# Tuning an antibody Fv against an NTF2 family protein

The target is a nuclear transport factor 2 (NTF2) family protein from Pseudonocardiaceae, or possibly one domain of it. Its site is a mostly helical surface with an adjoining loop.

Target sequence: MTGPDAVSVLAGFYDSYRSRNWSELAERTGPDAVWRQAASLPWAGEWKGADGFAAMMARIAECATLTVTGNRSTALGADGVLVEVDATFTARTSGRSLDTRVLELYRVRDGLVDGADAFYLDTHALAGLLAESAGPR

Starting Fv: VH: QVQLQQPGTELVKPGASVKLSCKASGYTFTRIPIHWVKQRPGQGLEWIGHIDPEDGETNYNEKFKRMATLTVDKSSSTAYMQLSSLTSEDSAVYYCARGFSSSSKNLAYWGQGTSVTVSS VL: EIQMTQTTSSLSASLGDRVTISCRASQDISIALNWYQQKPDGTVKLLIYYGVLLSSGVPSRFSGSGSGTDYSLTISNLEQEDIATYFCQQGQSEIFTFGGGTKLEIK

This is the structural model for those sequences.
Amino acid sequence: MTGPDAVSVLAGFYDSYRSRNWSELAERTGPDAVWRQAASLPWAGEWKGADGFAAMMARIAECATLTVTGNRSTALGADGVLVEVDATFTARTSGRSLDTRVLELYRVRDGLVDGADAFYLDTHALAGLLAESAGPR
Amino acid sequence: QVQLQQPGTELVKPGASVKLSCKASGYTFTRIPIHWVKQRPGQGLEWIGHIDPEDGETNYNEKFKRMATLTVDKSSSTAYMQLSSLTSEDSAVYYCARGFSSSSKNLAYWGQGTSVTVSS
Amino acid sequence: EIQMTQTTSSLSASLGDRVTISCRASQDISIALNWYQQKPDGTVKLLIYYGVLLSSGVPSRFSGSGSGTDYSLTISNLEQEDIATYFCQQGQSEIFTFGGGTKLEIK
């Protein structure tokens, strides 16, 4: 198919997310989409479909404020996108922050987002941040 | 844009049946379940059930199972709920609604509701 | 079935106030909690999905919080258009259940 390239497909998906248009986001999501998250984090596991993506984002928001300080998308052939995310996680319990980096390997199939695997620069540091009790360290 | 259109009012006699309609537009009707919700005057919301328009499969709240029947007409993109053997306790506003996706656990879009009055 | 309780059925507040509406589930619903606004004319709108996610067009003065069995909806800087009844609803089970509602009035 010579329709929108994978980067453009993913951009449309994230535009829907930023506008909080959950129905549009669902229409841009493949029926078998899955997001996979690192096992050591509170939002670990597989999150299926558009509903799973929303649940995953809500679980992250429960634990931390995520501030994206930079990102870059690179096409991986016709069917994939590497997203390089520079992020600051601020733990809700302690108010402490970690500047870090996340790689997201997105899949695109039939013009729809099919999910992503997330890879964290330092899951140990992030898990430690989120496990800390309230108070400065 | 997603719309669910319902007639405004229905007046029925006790013991009768009524068939309420919900006409969907702005999306692919067969991809998203239609839910139905009851609200008695001045009271809260009660979930009645839902129907998958693709295959007609239904799931009902047990409280309503013996008096409510959900159907669809794919060709007109219309969902129906038939209410049988009505009593005054069935006087209520009846909403149709859908979630934002086929698997969602919410009711993102609502019809305006049909006010059903059961009186002799 | 999962019972949803909103112990406050009616609440009066002044314009500009910060208002918090509570909702409790009879068992852990794993943030599968939605908030709805019903205007006096009967119009119903989804405000919040999964406890914290705002729907399109919902002003940022609305926010949700909570986990497990205890959830809250907060309206900061209350406005006249916020006069409505607010319902929570759990989506954890196949049978959706709603809280009894909290009617918000402006003094």

All structures and outcomes here are computed, and none has been confirmed by experiment. Numbering runs sequentially along each chain, without an antibody scheme. Binder residues carry a VH or VL label, and unlabelled residues are the target's.

At the start, VL CDR2 and the nearby framework lie across Trp22, Ala54, Ala55 and Ala58, with hydrogen bonds to Arg20 and Asp51. VH CDR3 meets Trp22 and Ser23. Each mutant is built on the best design so far, the working design, and compared with it.

## 1. VH F100D

Binding-wise, the VH F100D mutant is predicted to be severely impaired. VH Phe100 rests against Trp22 and Ser23, and with aspartate there the Fv cannot be placed reliably. A short, charged side chain is probably a poor substitute for a ring beside tryptophan. The starting design stays.

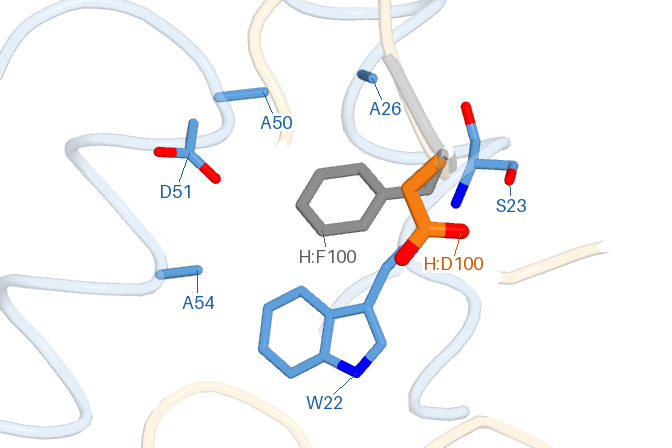
VH F100D overlaid on the earlier pose, with the old side chain gray, the new one orange and target residues, including Trp22 and Ser23, blue. Dashes in these pictures mark polar contacts in a single prediction; some don't hold up in repeat predictions, and the text doesn't count them.

## 2. VL V52W

VL V52W versus the working design: the predicted advantage goes to the mutant. Valine reaches only Ala58, whereas tryptophan also covers Ala61, Glu62 and Arg92, and neighbouring VL Leu53 picks up Met57. The broad indole likely buries surface that valine leaves open, including the carbon stems of the charged residues. This swap is kept.

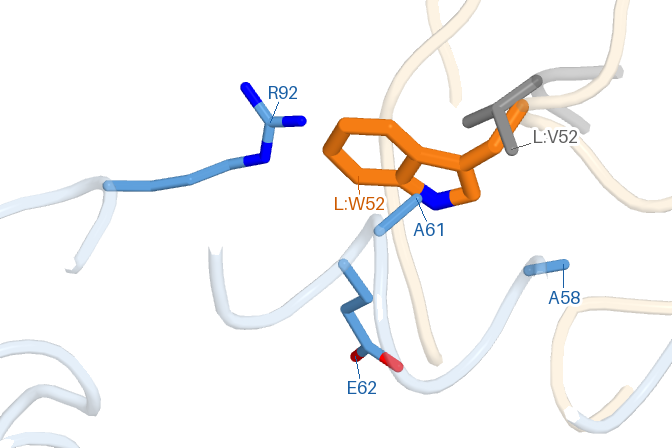
VL V52W beside Ala58, Ala61, Glu62 and Arg92.

## 3. VH S101F and VL S30M

With VH S101F and VL S30M, the modelled interface binds far worse. The serines only graze Ala26 and Arg59, respectively, and the mutant has no dependable binding position. These edge sites may lack room for larger hydrophobic groups, though either swap could be responsible. Both are dropped.

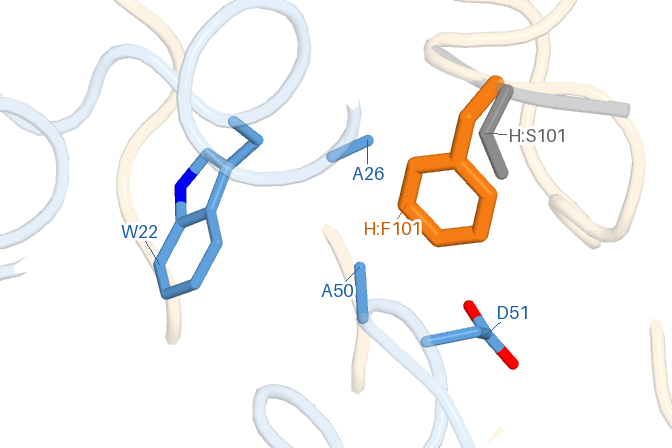
VH S101F overlaid on the earlier pose near Trp22, Ala26 and Asp51.

## 4. VL L53V and S56F

Adding VL L53V and S56F is expected to make binding much weaker, so neither stays. VL Leu53 nestles among Trp22, Ala54, Met57 and Ala58, while VL Ser56 shares a backbone hydrogen bond with Arg20. Valine may be too short for that hydrophobic patch, but the mutant's placement is uncertain and the swaps cannot be separated.

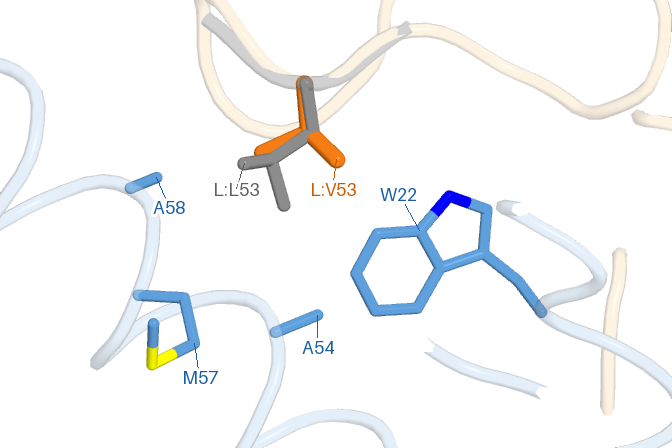
VL L53V overlaid on the earlier pose among Trp22, Ala54, Met57 and Ala58.

## 5. VL I31L

The VL I31L mutant is predicted to associate far less readily than the working design and is set aside. VL Ile31 leans on Ala58 and Arg59, and no convincing complex emerges with leucine in this background. Only the branching changes, and the contacts don't explain so large a loss.

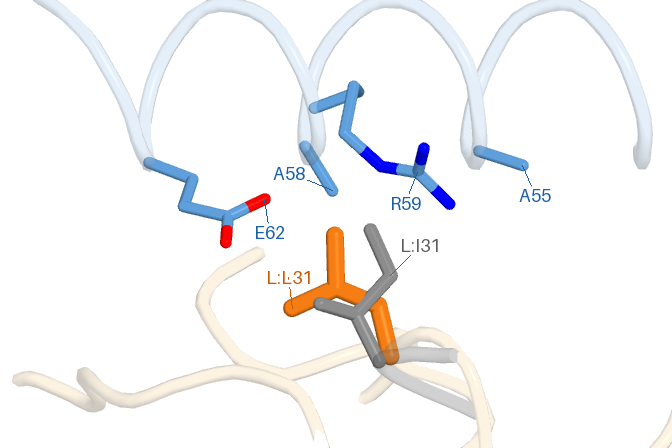
VL I31L overlaid on the earlier pose near Ala58, Arg59 and Glu62.

## 6. VH S104N and VL S56Q

Predicted binding improves with VH S104N and VL S56Q. VL Gln56 preserves the backbone bond to Arg20 and adds contact with Asn21, a reasonable partner for a longer polar side chain. VH Ser104 skims Asp51, whereas the asparagine has no consistent partner, and VH Ser103 now settles against Asp51. Either swap could supply the gain, and both go forward.

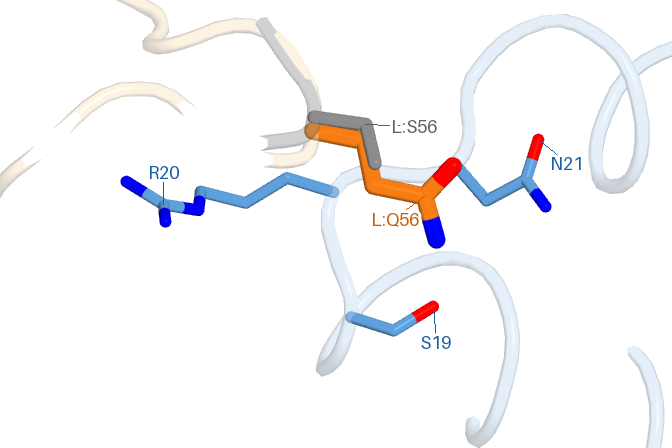
VL S56Q beside Ser19, Arg20 and Asn21.

## 7. VL L53W and Q56N

Against VL L53W plus Q56N, the working design holds a large predicted advantage and stays. The mutant finds no clear way to sit on the target. Tryptophan may overfill the space VL Leu53 occupies by Trp22 and Met57, and asparagine may fall short of Asn21, which VL Gln56 reaches.

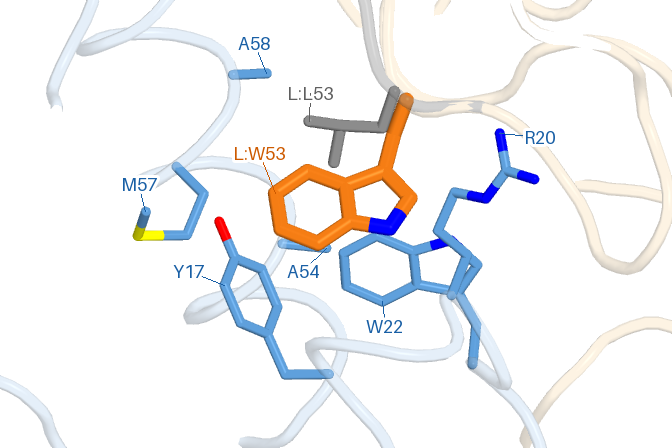
VL L53W overlaid on the earlier pose near Trp22, Ala54, Met57 and Ala58.

## 8. VH F100L and VL Y50W

For the mutant carrying VH F100L and VL Y50W, computed binding is far worse. VH Phe100 lays its ring against Trp22, while VL Tyr50 hydrogen-bonds to Asp51 and covers Ala54, Ala55 and Ala58. The new geometry is unreliable, but losing either the ring or the hydroxyl could matter. The pair is discarded.

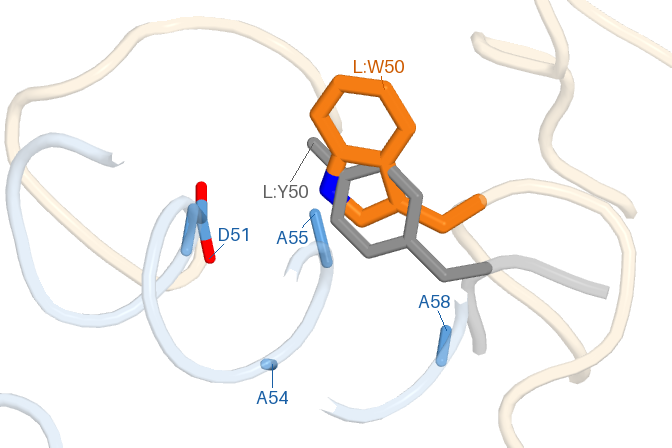
VL Y50W beside Asp51, Ala54, Ala55 and Ala58.

## 9. VL S55D and Q56S

Introducing VL S55D and Q56S is predicted to weaken binding. VL position 55 only brushes Arg20 and Trp22, as serine or aspartate, so the new charge gains no salt bridge. VL Ser56 keeps the backbone bond but packs against Arg20 instead of Asn21. Losing Asn21 may be the cost, although the aspartate could contribute. Neither swap is kept.

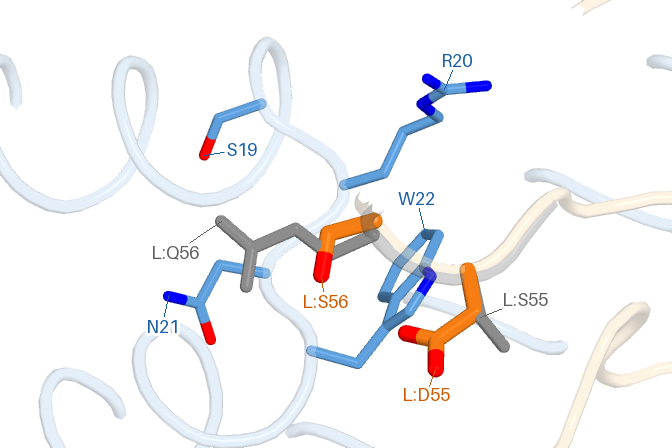
VL S55D and Q56S near Ser19, Arg20, Asn21 and Trp22.

## 10. VH S103D and VL L54F

With VH S103D and VL L54F, the Fv is expected to associate much less readily. VH Asp103 touches Asp51 as the serine does, but now brings two negative charges together. VL Phe54 retains leucine's contact with Arg20 and backbone bond to Trp22, while VL Val58 loses its backbone bond to Arg20. Repulsion and the lost bond are both plausible causes, and the working design stands.

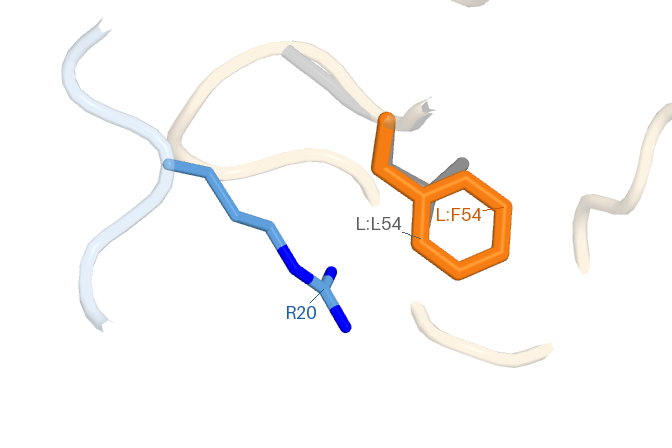
VL L54F next to Arg20.

## 11. VL W52V and Q56S

In binding terms, the VL W52V and Q56S mutant is modelled as impaired. Both swaps restore starting residues. Valine gives up Ala61, Glu62 and Arg92, serine gives up Asn21, and VL Leu53 loses Met57. The smaller footprint probably explains the decline, so VL Trp52 and VL Gln56 remain.

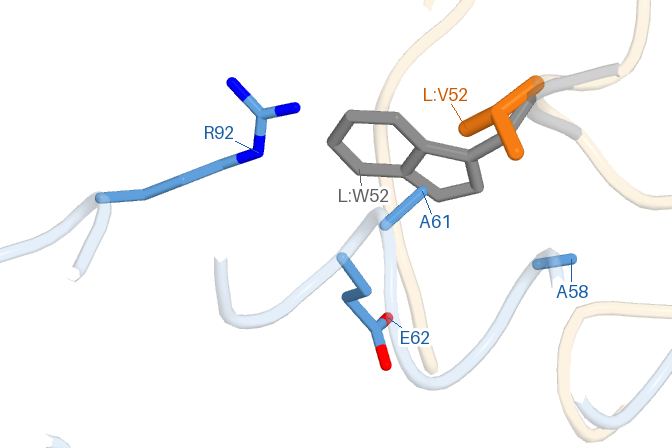
VL W52V beside Ala58, Ala61, Glu62 and Arg92.

## 12. VH K105L and VL L54D

VH K105L plus VL L54D versus the working design: predicted binding favors the working design, which stays. VL Asp54 keeps leucine's contacts and adds a salt bridge to Arg20. VH Leu105 presses on Asp51, which lysine hardly reaches, and VH Ser101 gains a hydrogen bond there.

However, VL Tyr50 loses both its bond and its packing with Asp51, and VL Val58 loses its backbone bond to Arg20. The new interactions apparently fail to repay those losses.

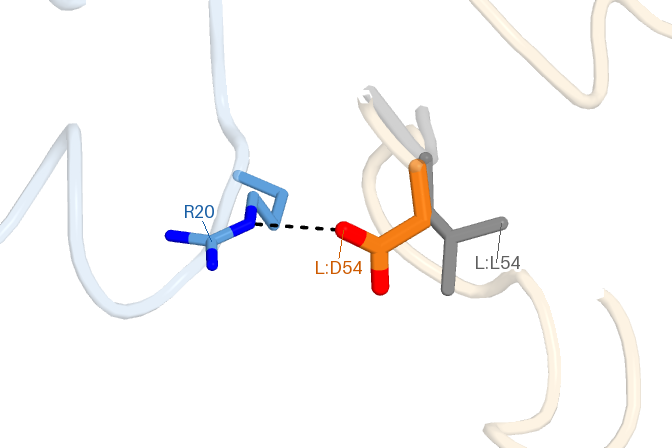
VL L54D next to Arg20.

## 13. VH S101M and VL Y50V

With VH S101M and VL Y50V, the interface is predicted to bind far worse, and both are rejected. No trustworthy arrangement emerges. Valine cannot reproduce the hydrogen bond from VL Tyr50 to Asp51 and likely covers less of the alanine patch. Enlarging VH Ser101, which just skims Ala26, may also hurt.

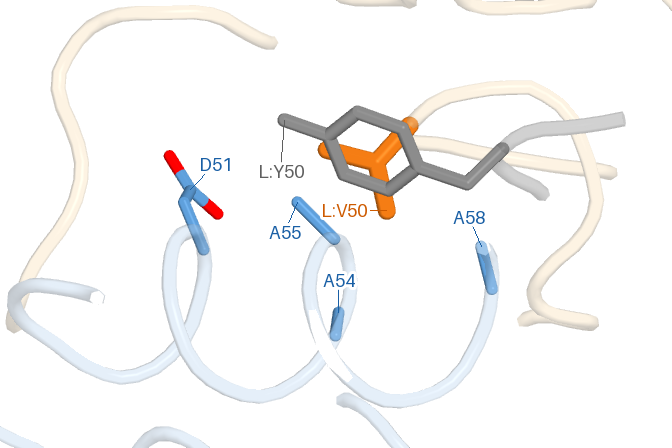
VL Y50V beside Asp51, Ala54, Ala55 and Ala58.

## 14. VL L53I

Adding VL L53I is expected to make binding much weaker. Leucine fits against Trp22, Ala54, Met57 and Ala58, while its isomer leaves the complex poorly defined. Since size and hydrophobicity hardly change, this single swap suggests that shape matters, with branching next to the backbone fitting badly. Leucine stays.

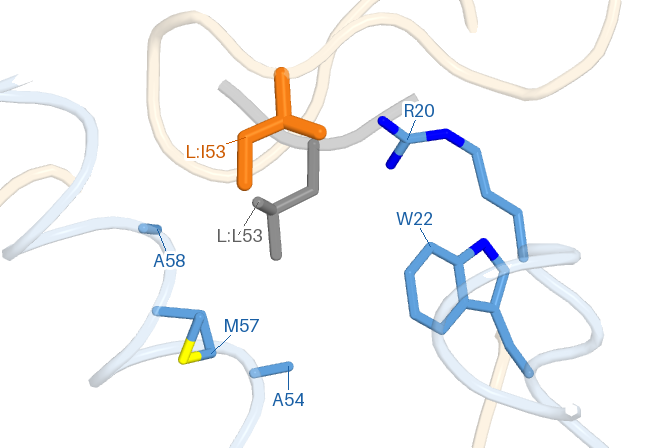
VL L53I among Trp22, Ala54, Met57 and Ala58.

## 15. VH K105R and VL I31F

The mutant with VH K105R and VL I31F is predicted to associate far less readily and is dropped. A phenyl ring might crowd Ala58 and Arg59, where VL Ile31 sits, or arginine might disturb the area around Asp51, which VH Lys105 grazes. Without a reliable model of the complex, the cause remains open.

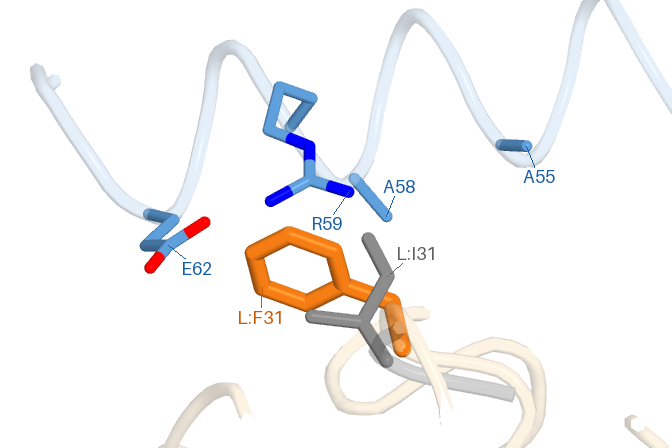
VL I31F overlaid on the earlier pose near Ala58, Arg59 and Glu62.

## 16. VL Y50I and L53Y

Computed binding is badly impaired by VL Y50I with L53Y, and neither goes forward. The original residues jointly cover Ala54 and Ala58, and the mutant has no well-defined seat. Isoleucine lacks a hydroxyl for Asp51, while tyrosine may be too long for the space by Trp22 and Met57.

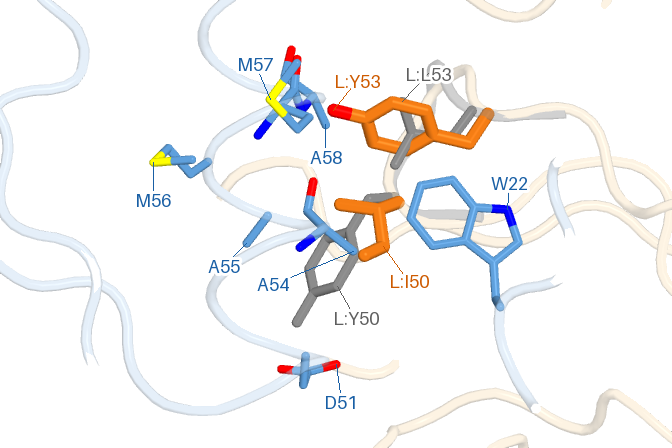
VL Y50I and L53Y overlaid on the earlier pose near Trp22, Asp51, Ala54 and Met57.

## 17. VL I31L and Y49F

VL I31L plus Y49F versus the working design: the predicted advantage goes to the mutant, and both swaps are kept. VL Leu31 retains Ala58 and Arg59 and adds Glu62. VL Phe49 still lies against Trp22 and Ala54 but lacks tyrosine's hydrogen bond to Asp51. Elsewhere, VL Gln56 gains packing against Arg20 and VL Trp52 leaves Ala58.

VL I31L alone fares very poorly in mutant 5, so context seems to matter. Removing the hydroxyl may let the interface settle differently, but this background also includes VH S104N and VL S56Q, and VL Y49F is never tested alone.

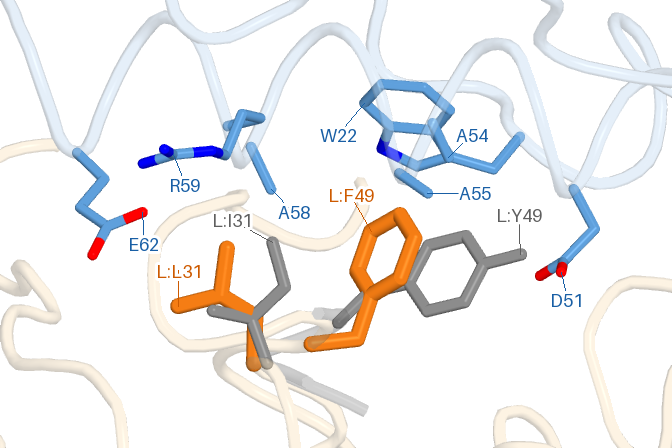
VL I31L and Y49F with Trp22, Asp51, Ala54, Ala58, Arg59 and Glu62.

## The resulting design and what the target wants

Mutant 17 is the best overall, with far better predicted binding than the start and a confidently modelled interface. It carries VH S104N plus VL I31L, Y49F, V52W and S56Q.

Final Fv: VH: QVQLQQPGTELVKPGASVKLSCKASGYTFTRIPIHWVKQRPGQGLEWIGHIDPEDGETNYNEKFKRMATLTVDKSSSTAYMQLSSLTSEDSAVYYCARGFSSSNKNLAYWGQGTSVTVSS VL: EIQMTQTTSSLSASLGDRVTISCRASQDISLALNWYQQKPDGTVKLLIFYGWLLSQGVPSRFSGSGSGTDYSLTISNLEQEDIATYFCQQGQSEIFTFGGGTKLEIK

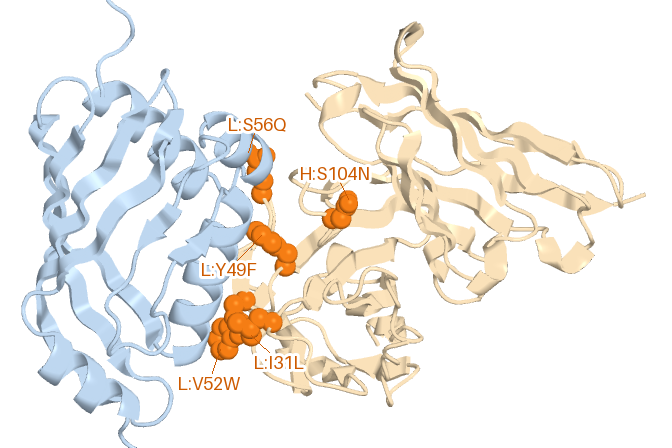
The whole final complex, with the target pale blue, the binder pale orange and side chains that differ from the start as orange spheres.

The predictions favor closely fitted hydrophobic side chains over Trp22 and the alanine-rich helix: VH Phe100, VL Phe49, VL Tyr50 and especially VL Leu53, where even isoleucine fares poorly. A large aromatic at VL 52 extends that cover to Ala61, Glu62 and Arg92. VL 31 suits an aliphatic residue, with leucine favored only alongside the other final swaps.

Around this core, they favor neutral polar partners. VL Tyr50 and VH Ser103 hydrogen-bond to Asp51, VH Tyr109 to Ser23, and VL Ser67 to Glu62. VL Leu54 and VL Gln56 make backbone bonds to Trp22 and Arg20, respectively, and the glutamine also reaches Asn21.

Avoid aspartate at VH 100 and reshaping VL Leu53. On the less direct evidence of paired swaps, also avoid replacing VL Tyr50, enlarging VH Ser101, putting an acid beside Asp51, or trading established hydrogen bonds for a salt bridge to Arg20.